A tyrosine on a β-strand, with proline-rich loops around it, marks the binding site considered here on EVA20_04915, a UPF0235 protein from Actinomycetota. The sequence shown may be one domain of the protein.

Target sequence: MVTTAREQRIQRNGFYHDRVPEFTITVRAKPGASRPRIGGAHGEPPELIVAVRETAASGRANAAIETAIATEFGIPPSMVDIRAGHAGRQKTVALYVPDGAAAQATLDRLLASGDD

Starting design, a 64-residue minibinder with three helices: RSFLRNVRRILRRMLARGGAGANADEDRYTANHLLELFKAFRPRTARERRDYRRYRAGLRRYLA

Folding the sequences together gives this model.
Amino acid sequence: MVTTAREQRIQRNGFYHDRVPEFTITVRAKPGASRPRIGGAHGEPPELIVAVRETAASGRANAAIETAIATEFGIPPSMVDIRAGHAGRQKTVALYVPDGAAAQATLDRLLASGDD
Amino acid sequence: RSFLRNVRRILRRMLARGGAGANADEDRYTANHLLELFKAFRPRTARERRDYRRYRAGLRRYLA
Repeated sequence: MVTTAREQRIQRNGFYHDRVPEFTITVRAKPGASRPRIGGAHGEPPELIVAVRETAASGRANAAIETAIATEFGIPPSMVDIRAGHAGRQKTVALYVPDGAAAQATLDRLLASGDD
Repeated sequence: RSFLRNVRRILRRMLARGGAGANADEDRYTANHLLELFKAFRPRTARERRDYRRYRAGLRRYLA
């Protein structure tokens, strides 16, 4: 089986630490969206698209992004932490999860889910 | 390393709220999740083992 572009994007996003239960992902934030969503990939290497209604100007977009991610990964919002890119659209986000393989599978599903 | 520091911060905030109020259900969800994380965490230093035991006990008391 030849590696597809989808599989290559999945391999370039998501990193689980071997003794600390931390899963790091890269997201593309879309604040002020009229249609909130989480899913699909932006760019190369792929970044998970997270669109929220909250605007950057309101100061509430980062919290909304963390909540949206937390909901999809089934973890408390306090377990999601934006580590870099607080003011930018490209963000590095850490998730504290007990099972790195399950978290990677969730990320892969979201990256592949593409919104119409 | 930074994992245990984050746990301490979160636990202190939960204890300050005292298990009542608008966030009580969310705090219990968080506490249970942190205990699951502790199953995956491997402390390597004496300081980490001490902090691990201390925070794990604190989380269990919070949920009791």

Structures and binding effects alike are computed, with the effects read from predicted complexes rather than measured. Each round substitutes binder residues in the working design, the best so far, and is compared with it.

## Round 1: positions 1 and 6

What happens when Arg1 goes to Met and Asn6 to His?

The result is a predicted gain, and both substitutions enter the working design. In the first helix, Asn6 lies against the target's Tyr96 and hydrogen-bonds to it. His6 still touches that ring, reaches the target's Asp81 and bonds instead to the backbone of Ser78. Met1 brushes the target's Arg19 and Val20, where Arg1 has no lasting contact. The wider reach of histidine may help, as may removing a positive charge near Arg19.

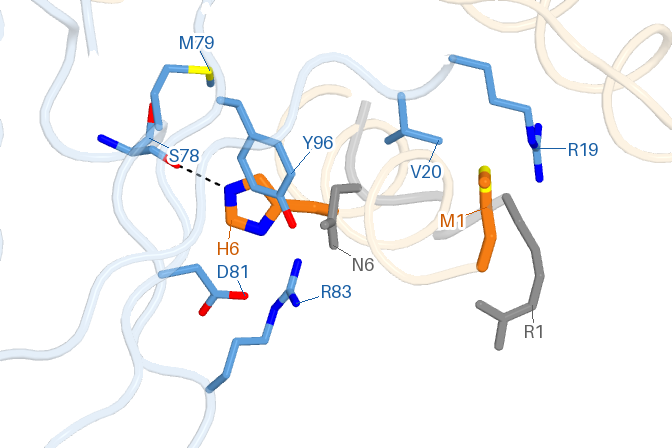
Arg1 to Met and Asn6 to His near the target's Arg19, Val20, Ser78, Asp81 and Tyr96, with old side chains gray, new ones orange and target residues blue. In every panel, a dashed line is a polar contact in that particular model; the text follows the consensus of the predictions, so the two can differ.

## Round 2: position 9

Does Arg9 to Ile make a difference?

The prediction is essentially unchanged, so Arg9 stays. This first-helix arginine only grazes the target's Asp81, and isoleucine makes no consistent contact. So light a touch apparently adds little here.

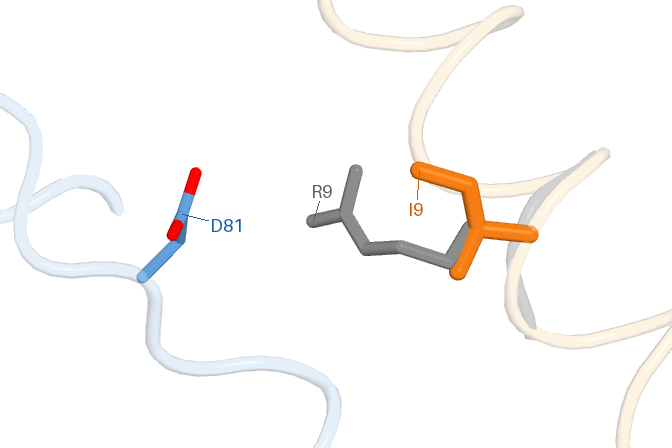
Arg9 to Ile, with the target's Asp81.

## Round 3: positions 3 and 41

How do Phe3 to Tyr and Phe41 to Val fare together?

The calculation strongly disfavors them, and neither is kept. Both phenylalanines cover the target's Val20 and Pro21. Tyr3 preserves those contacts and the one with Tyr96, but Val41, in the loop after the second helix, reaches only Pro21. The binder's Tyr29 also leaves the target's Ile75, while Met1 settles against Val20 and Ser2 bonds to Glu22. Poorer coverage of the nonpolar patch is a plausible cause, though the added hydroxyl could contribute.

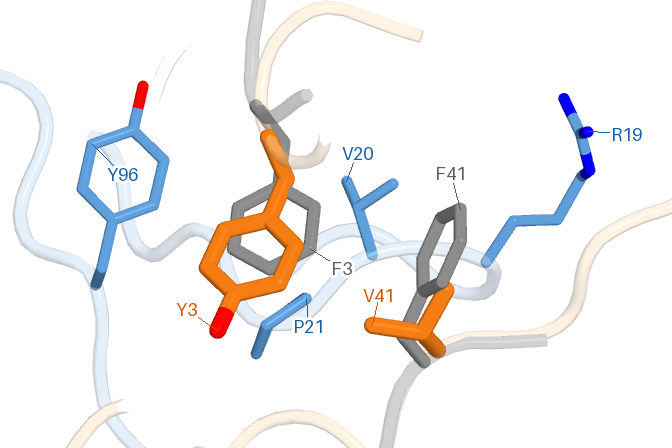
Phe3 to Tyr and Phe41 to Val beside the target's Val20, Pro21 and Tyr96.

## Round 4: positions 41 and 44

What comes of Phe41 to Ile with Arg44 to Val?

A large predicted loss follows, and the pair is dropped. Like valine, Ile41 touches the target's Pro21 but misses Val20. Val44, in the same loop, keeps contact with the target's Arg19 and removes a like charge beside it, although the binder's Arg42 no longer rests against Arg19. The shared pattern suggests that short, branched side chains cannot replace the ring at 41, but neither round isolates that change.

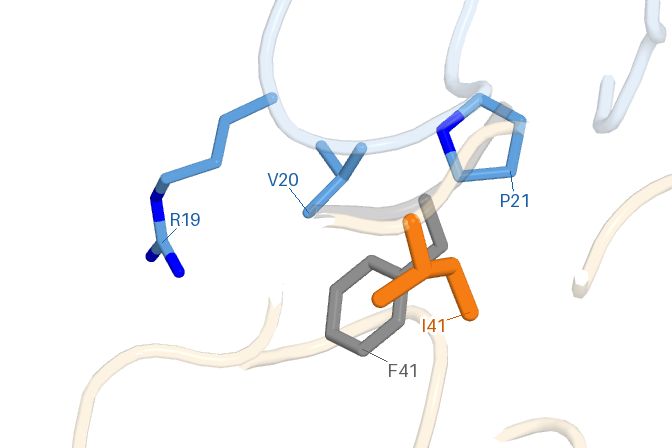
Phe41 to Ile, with the target's Arg19, Val20 and Pro21.

## Round 5: positions 25 and 29

What is the effect of Asp25 to Pro and Tyr29 to Arg?

The calculation is indifferent, and the working design stands. Both sit in the second helix, where position 25 makes no lasting target contact with either residue. Arg29 reproduces the tyrosine's hydrogen bond to the backbone of the target's Gly74 and its contact with Pro76, but gives up Ile75. The position seems to tolerate another long side chain.

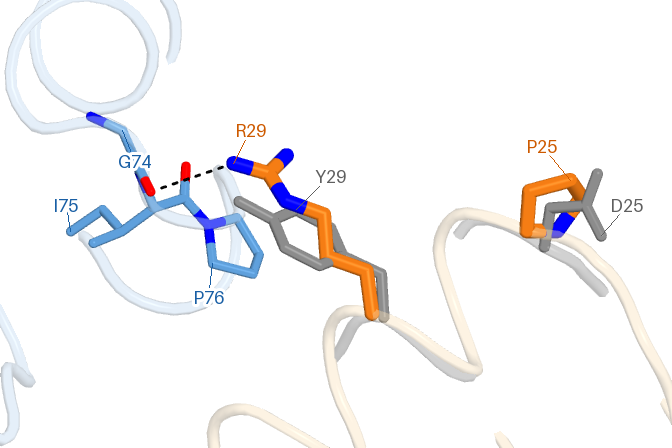
Asp25 to Pro and Tyr29 to Arg, with the target's Gly74, Ile75 and Pro76.

## Round 6: position 41

And Phe41 to Tyr?

There is no clear predicted change, so phenylalanine remains. Tyrosine covers the target's Val20 and Pro21 as phenylalanine does. This supports the idea that the aromatic ring matters here and that there is room for a hydroxyl.

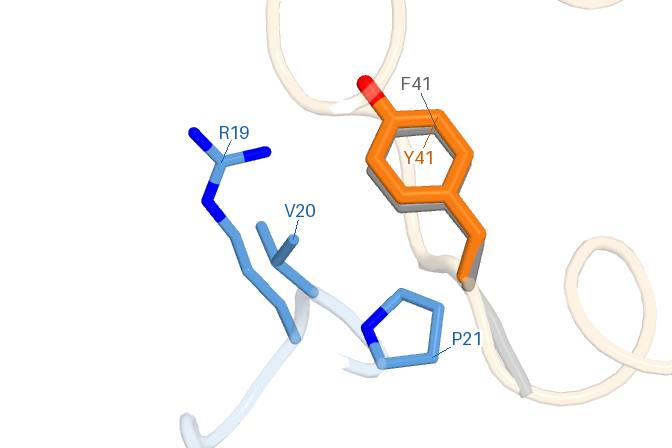
Phe41 to Tyr next to the target's Arg19, Val20 and Pro21.

## Round 7: position 33

Where does His33 to Ser lead?

It leads to a large predicted loss and is not adopted. From the second helix, His33 nestles against the target's Ile75, Pro76 and Met79 while hydrogen-bonding to the backbone of Tyr96. Serine retains only Pro76. It can form hydrogen bonds, but is probably too short to reach that backbone or fill the space.

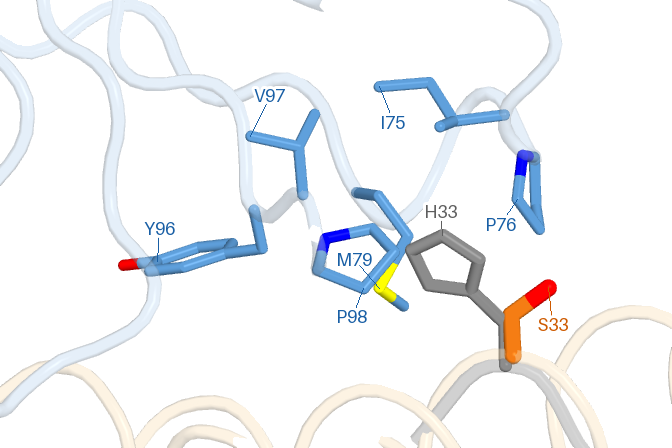
His33 to Ser among the target's Ile75, Pro76, Met79 and Tyr96.

## Round 8: positions 42 and 43

How does the calculation treat Arg42 to Trp with Pro43 to Tyr?

The pair is heavily disfavored and set aside. Arg42 lies along the target's Arg19, and its backbone hydrogen-bonds to that residue, including a link from main chain to main chain. Pro43 touches Arg19 lightly. Neither replacement holds any contact with the target. Adding bulky rings while removing a shape-restricting proline may pull this loop out of position.

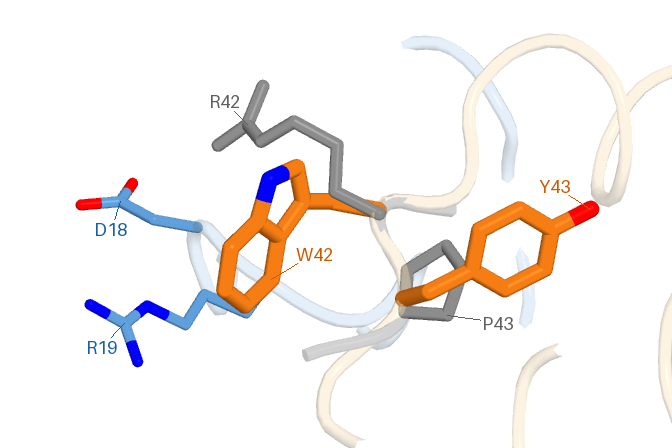
Arg42 to Trp and Pro43 to Tyr, with the target's Asp18 and Arg19.

## Round 9: position 42

What about Arg42 to Leu alone?

This is a predicted loss, and Arg42 stays. Leucine keeps both the backbone hydrogen bonding and the close contact with the target's Arg19, so the contacts do not explain the result.

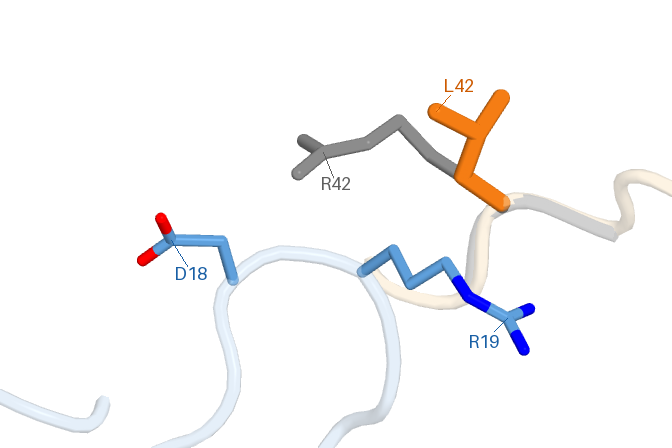
Arg42 to Leu near the target's Asp18 and Arg19.

## Round 10: positions 3, 10 and 42

What follows from Phe3 to Tyr, Ile10 to Tyr and Arg42 to Val?

The predicted loss is large, and all three are discarded. In the first helix, Tyr3 keeps the target's Pro21 and Tyr96 but loses Val20, and Tyr10 only skims Ser78, against which Ile10 sits firmly. Val42 preserves the links to the target's Arg19. Elsewhere, the binder's Tyr29 loses the target's Ile75, and Arg9 gains a salt bridge to Asp81. Looser packing may contribute, but no single substitution can be blamed.

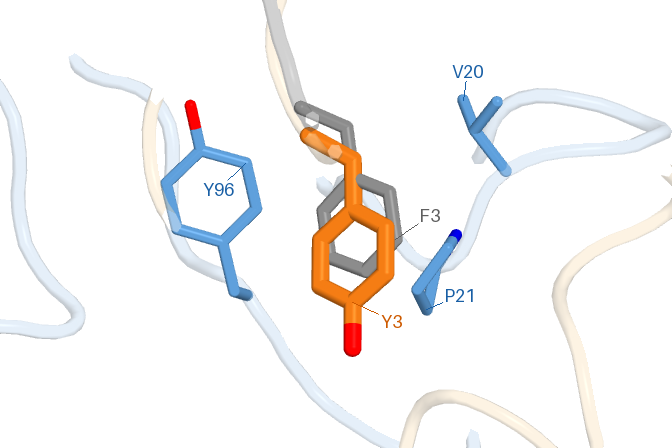
Phe3 to Tyr, with the target's Val20, Pro21 and Tyr96.

## Round 11: position 29

How does Tyr29 to Trp turn out?

The calculation favors it, and Trp29 joins the working design. The hydrogen bond to the backbone of the target's Gly74 disappears, but the larger ring lies across Gly74, Ile75 and Pro76. Tyrosine and arginine both make that bond, so broad coverage of this loop appears to be worth more.

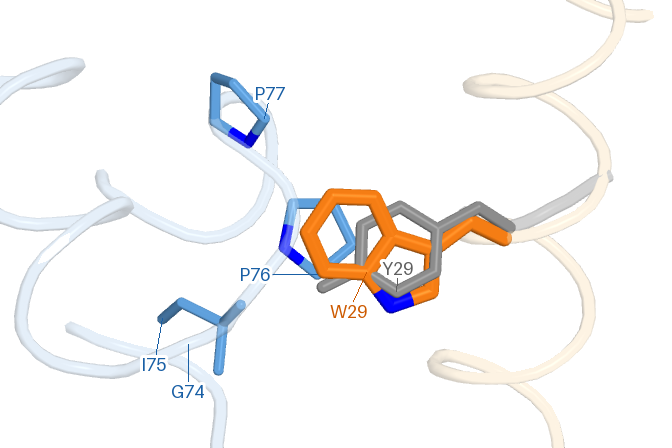
Tyr29 to Trp beside the target's Gly74, Ile75, Pro76 and Pro77.

## Round 12: position 33

What does His33 to Asp do?

It brings a large predicted loss, so His33 is retained. Aspartate only grazes the target's Pro76 and Met79, with no bond to Tyr96. The binder's Phe3, Ile10 and Trp29 also lose the target's Val20, Ser78 and Ile75, respectively, although Arg42 gains a bond to the backbone of Asp18. Like serine, aspartate is probably too short, and its charge is likely a poor match for these nonpolar neighbors.

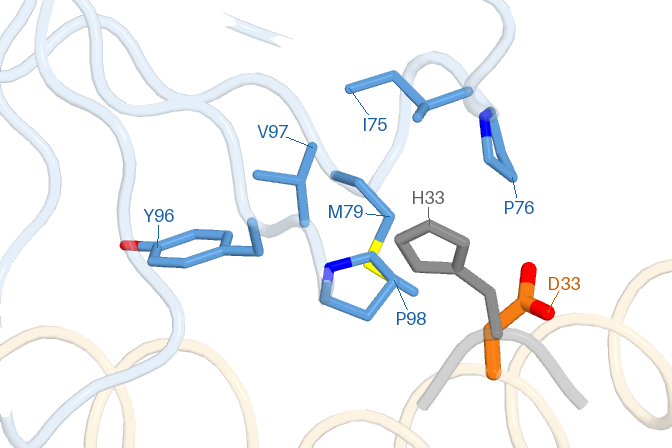
His33 to Asp among the target's Ile75, Pro76, Met79 and Tyr96.

## Round 13: position 40

Does Ala40 to Glu change the picture?

The prediction holds level, and the substitution is not taken up. At the end of the second helix, Ala40 lightly touches the target's Tyr16, Asp18, Arg19 and Pro21. Glutamate rests against Pro98 instead. It finds no salt bridge, which may limit the value of its extra length.

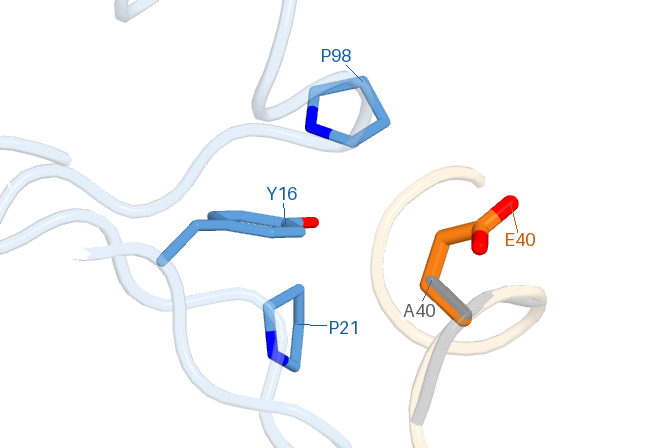
Ala40 to Glu, with the target's Tyr16, Pro21 and Pro98.

## Round 14: position 36

How does Glu36 to Asp compare?

It is neither favored nor disfavored, and Glu36 remains. This second-helix glutamate now only brushes the target's Pro98. Aspartate sits more firmly against it, but an acidic group probably gains little from a proline ring.

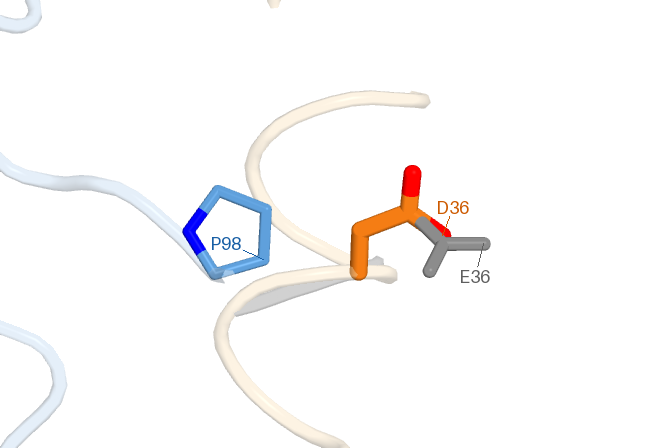
Glu36 to Asp next to the target's Pro98.

## Round 15: positions 40 and 44

What results from Ala40 to Val with Arg44 to Ala?

Together they give a predicted gain and are carried forward. Val40 replaces alanine's glancing contacts with firm ones to the target's Pro21 and Pro98, a good match of nonpolar surfaces. Ala44 still touches the target's Arg19 without placing a positive charge beside it. Better packing, reduced repulsion or both could be responsible.

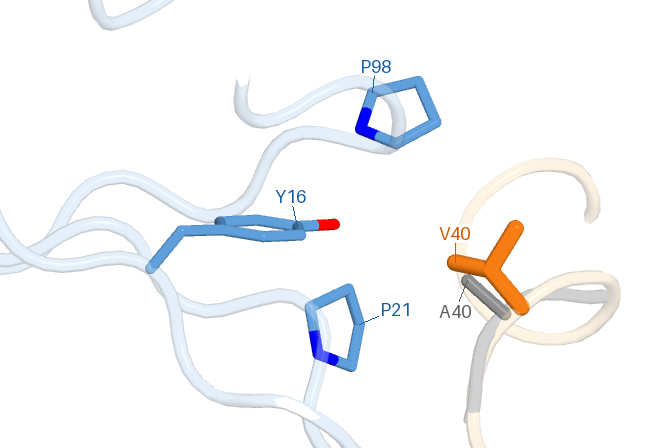
Ala40 to Val, with the target's Tyr16, Pro21 and Pro98.

## Round 16: position 48

What happens with Glu48 to Phe?

It is strongly disfavored by the calculation, and Glu48 stays. From the third helix, the glutamate forms a salt bridge with the target's Arg19, whereas phenylalanine makes no lasting contact. The binder's Arg42 also loses a backbone hydrogen bond to Arg19, and Ala44 loses touch with it. The salt bridge may hold Arg19 where the binder's loop can meet it.

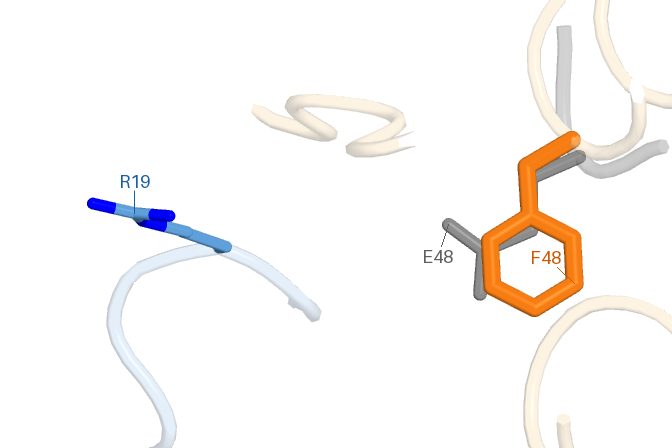
Glu48 to Phe, with the target's Arg19.

## Round 17: positions 20 and 36

Do Ala20 to Arg and Glu36 to Ala matter?

The prediction hardly moves, and neither is adopted. Binder position 20, in the loop after the first helix, has no regular target contact before or after. Ala36 grazes the target's Pro98 just as glutamate does, suggesting that the charge at 36 is dispensable.

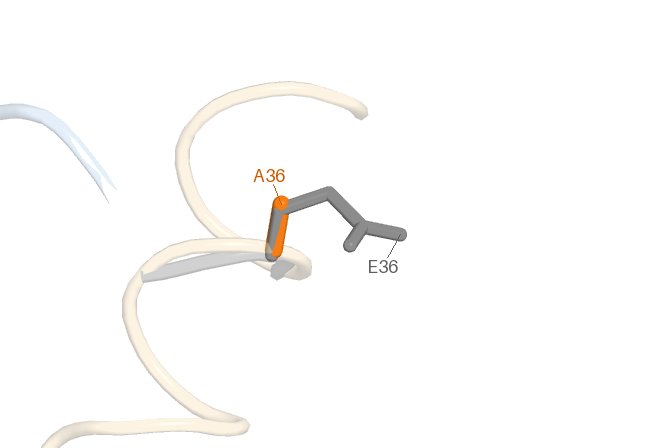
Glu36 to Ala, with no target residue near enough to be drawn.

## Round 18: positions 10, 23 and 59

How do Ile10 to Val, Asn23 to Lys and Leu59 to Ala fare?

The set is favored by the calculation and passes into the working design. Val10 keeps the contact with the target's Ser78 and adds Met79, while the binder's Thr30 gains a hydrogen bond to Ser78. Position 23, in a loop, and position 59, in the third helix, stay clear of the target. The smaller valine may let the helices settle closer to the target, though the other substitutions could act indirectly.

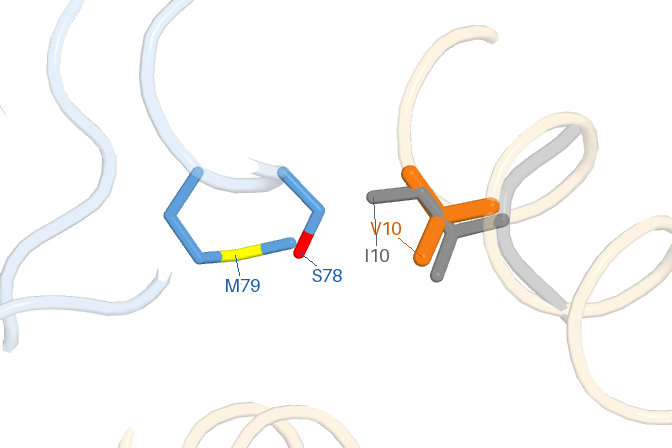
Ile10 to Val beside the target's Ser78 and Met79.

## Round 19: position 44

What is the effect of Ala44 to Val?

No clear change is predicted, so Ala44 stays. Both side chains rest against the target's Arg19. This tolerance points toward Ile41 as the source of the loss in round 4, although the surrounding design has since changed.

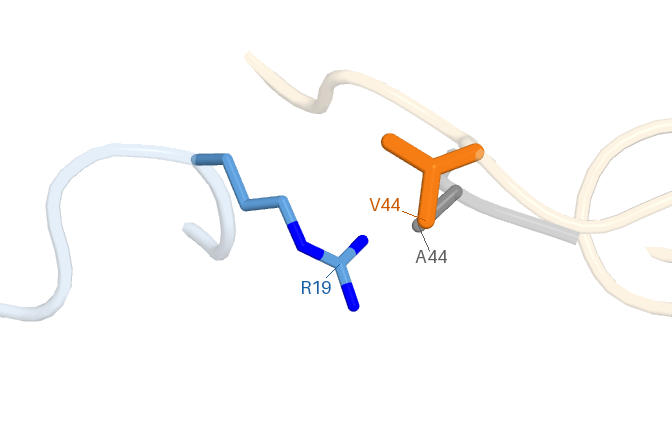
Ala44 to Val, with the target's Arg19.

## The resulting design

The best design overall comes from round 18. It carries Met1, His6, Val10, Lys23, Trp29, Val40, Ala44 and Ala59, and shows a large predicted gain over the start, with a confidently modelled interface.

Final sequence: MSFLRHVRRVLRRMLARGGAGAKADEDRWTANHLLELFKVFRPATARERRDYRRYRAGARRYLA

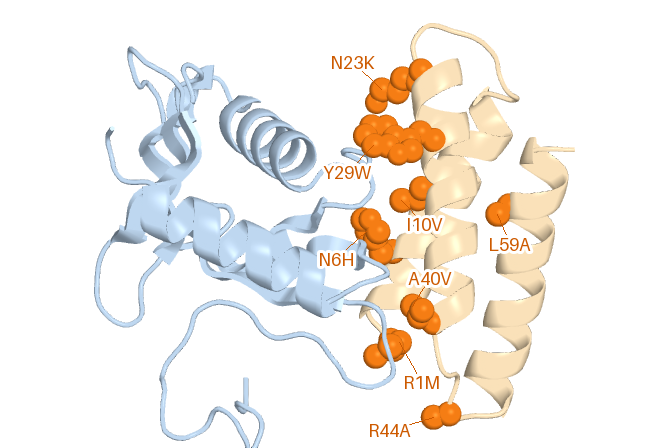
The whole final complex, with the target pale blue, the binder pale orange and side chains that differ from the start as orange spheres.

## What the target asks of a binder

The predictions favor broad nonpolar coverage with well-placed polar anchors. His33 is central, filling the space by the target's Ile75, Pro76 and Met79 while bonding to the backbone of Tyr96. Beside it, tryptophan is favored at binder position 29, across the target's Gly74 to Pro76.

The target's Val20 and Pro21 appear to suit aromatic rings, with Phe at binder position 3 and Phe or Tyr at 41. The binder's Leu34 and Leu37 add nonpolar contact but are never varied. His6, Val10 and Val40 fit their surroundings, though each is favored only as part of a group.

Around the target's Arg19, the predictions favor Glu48 for the salt bridge, Arg42 in a loop that offers backbone hydrogen bonds, and probably a small, uncharged residue at 44. Binder positions 9 and 36 look tolerant.

The calculation argues against short side chains at 33, leucine at 42 and replacing the acid at 48 with a nonpolar ring. From combined substitutions, it also warns against branched aliphatic residues at 41, bulky rings at 42 and 43 together, and possibly tyrosine at 3.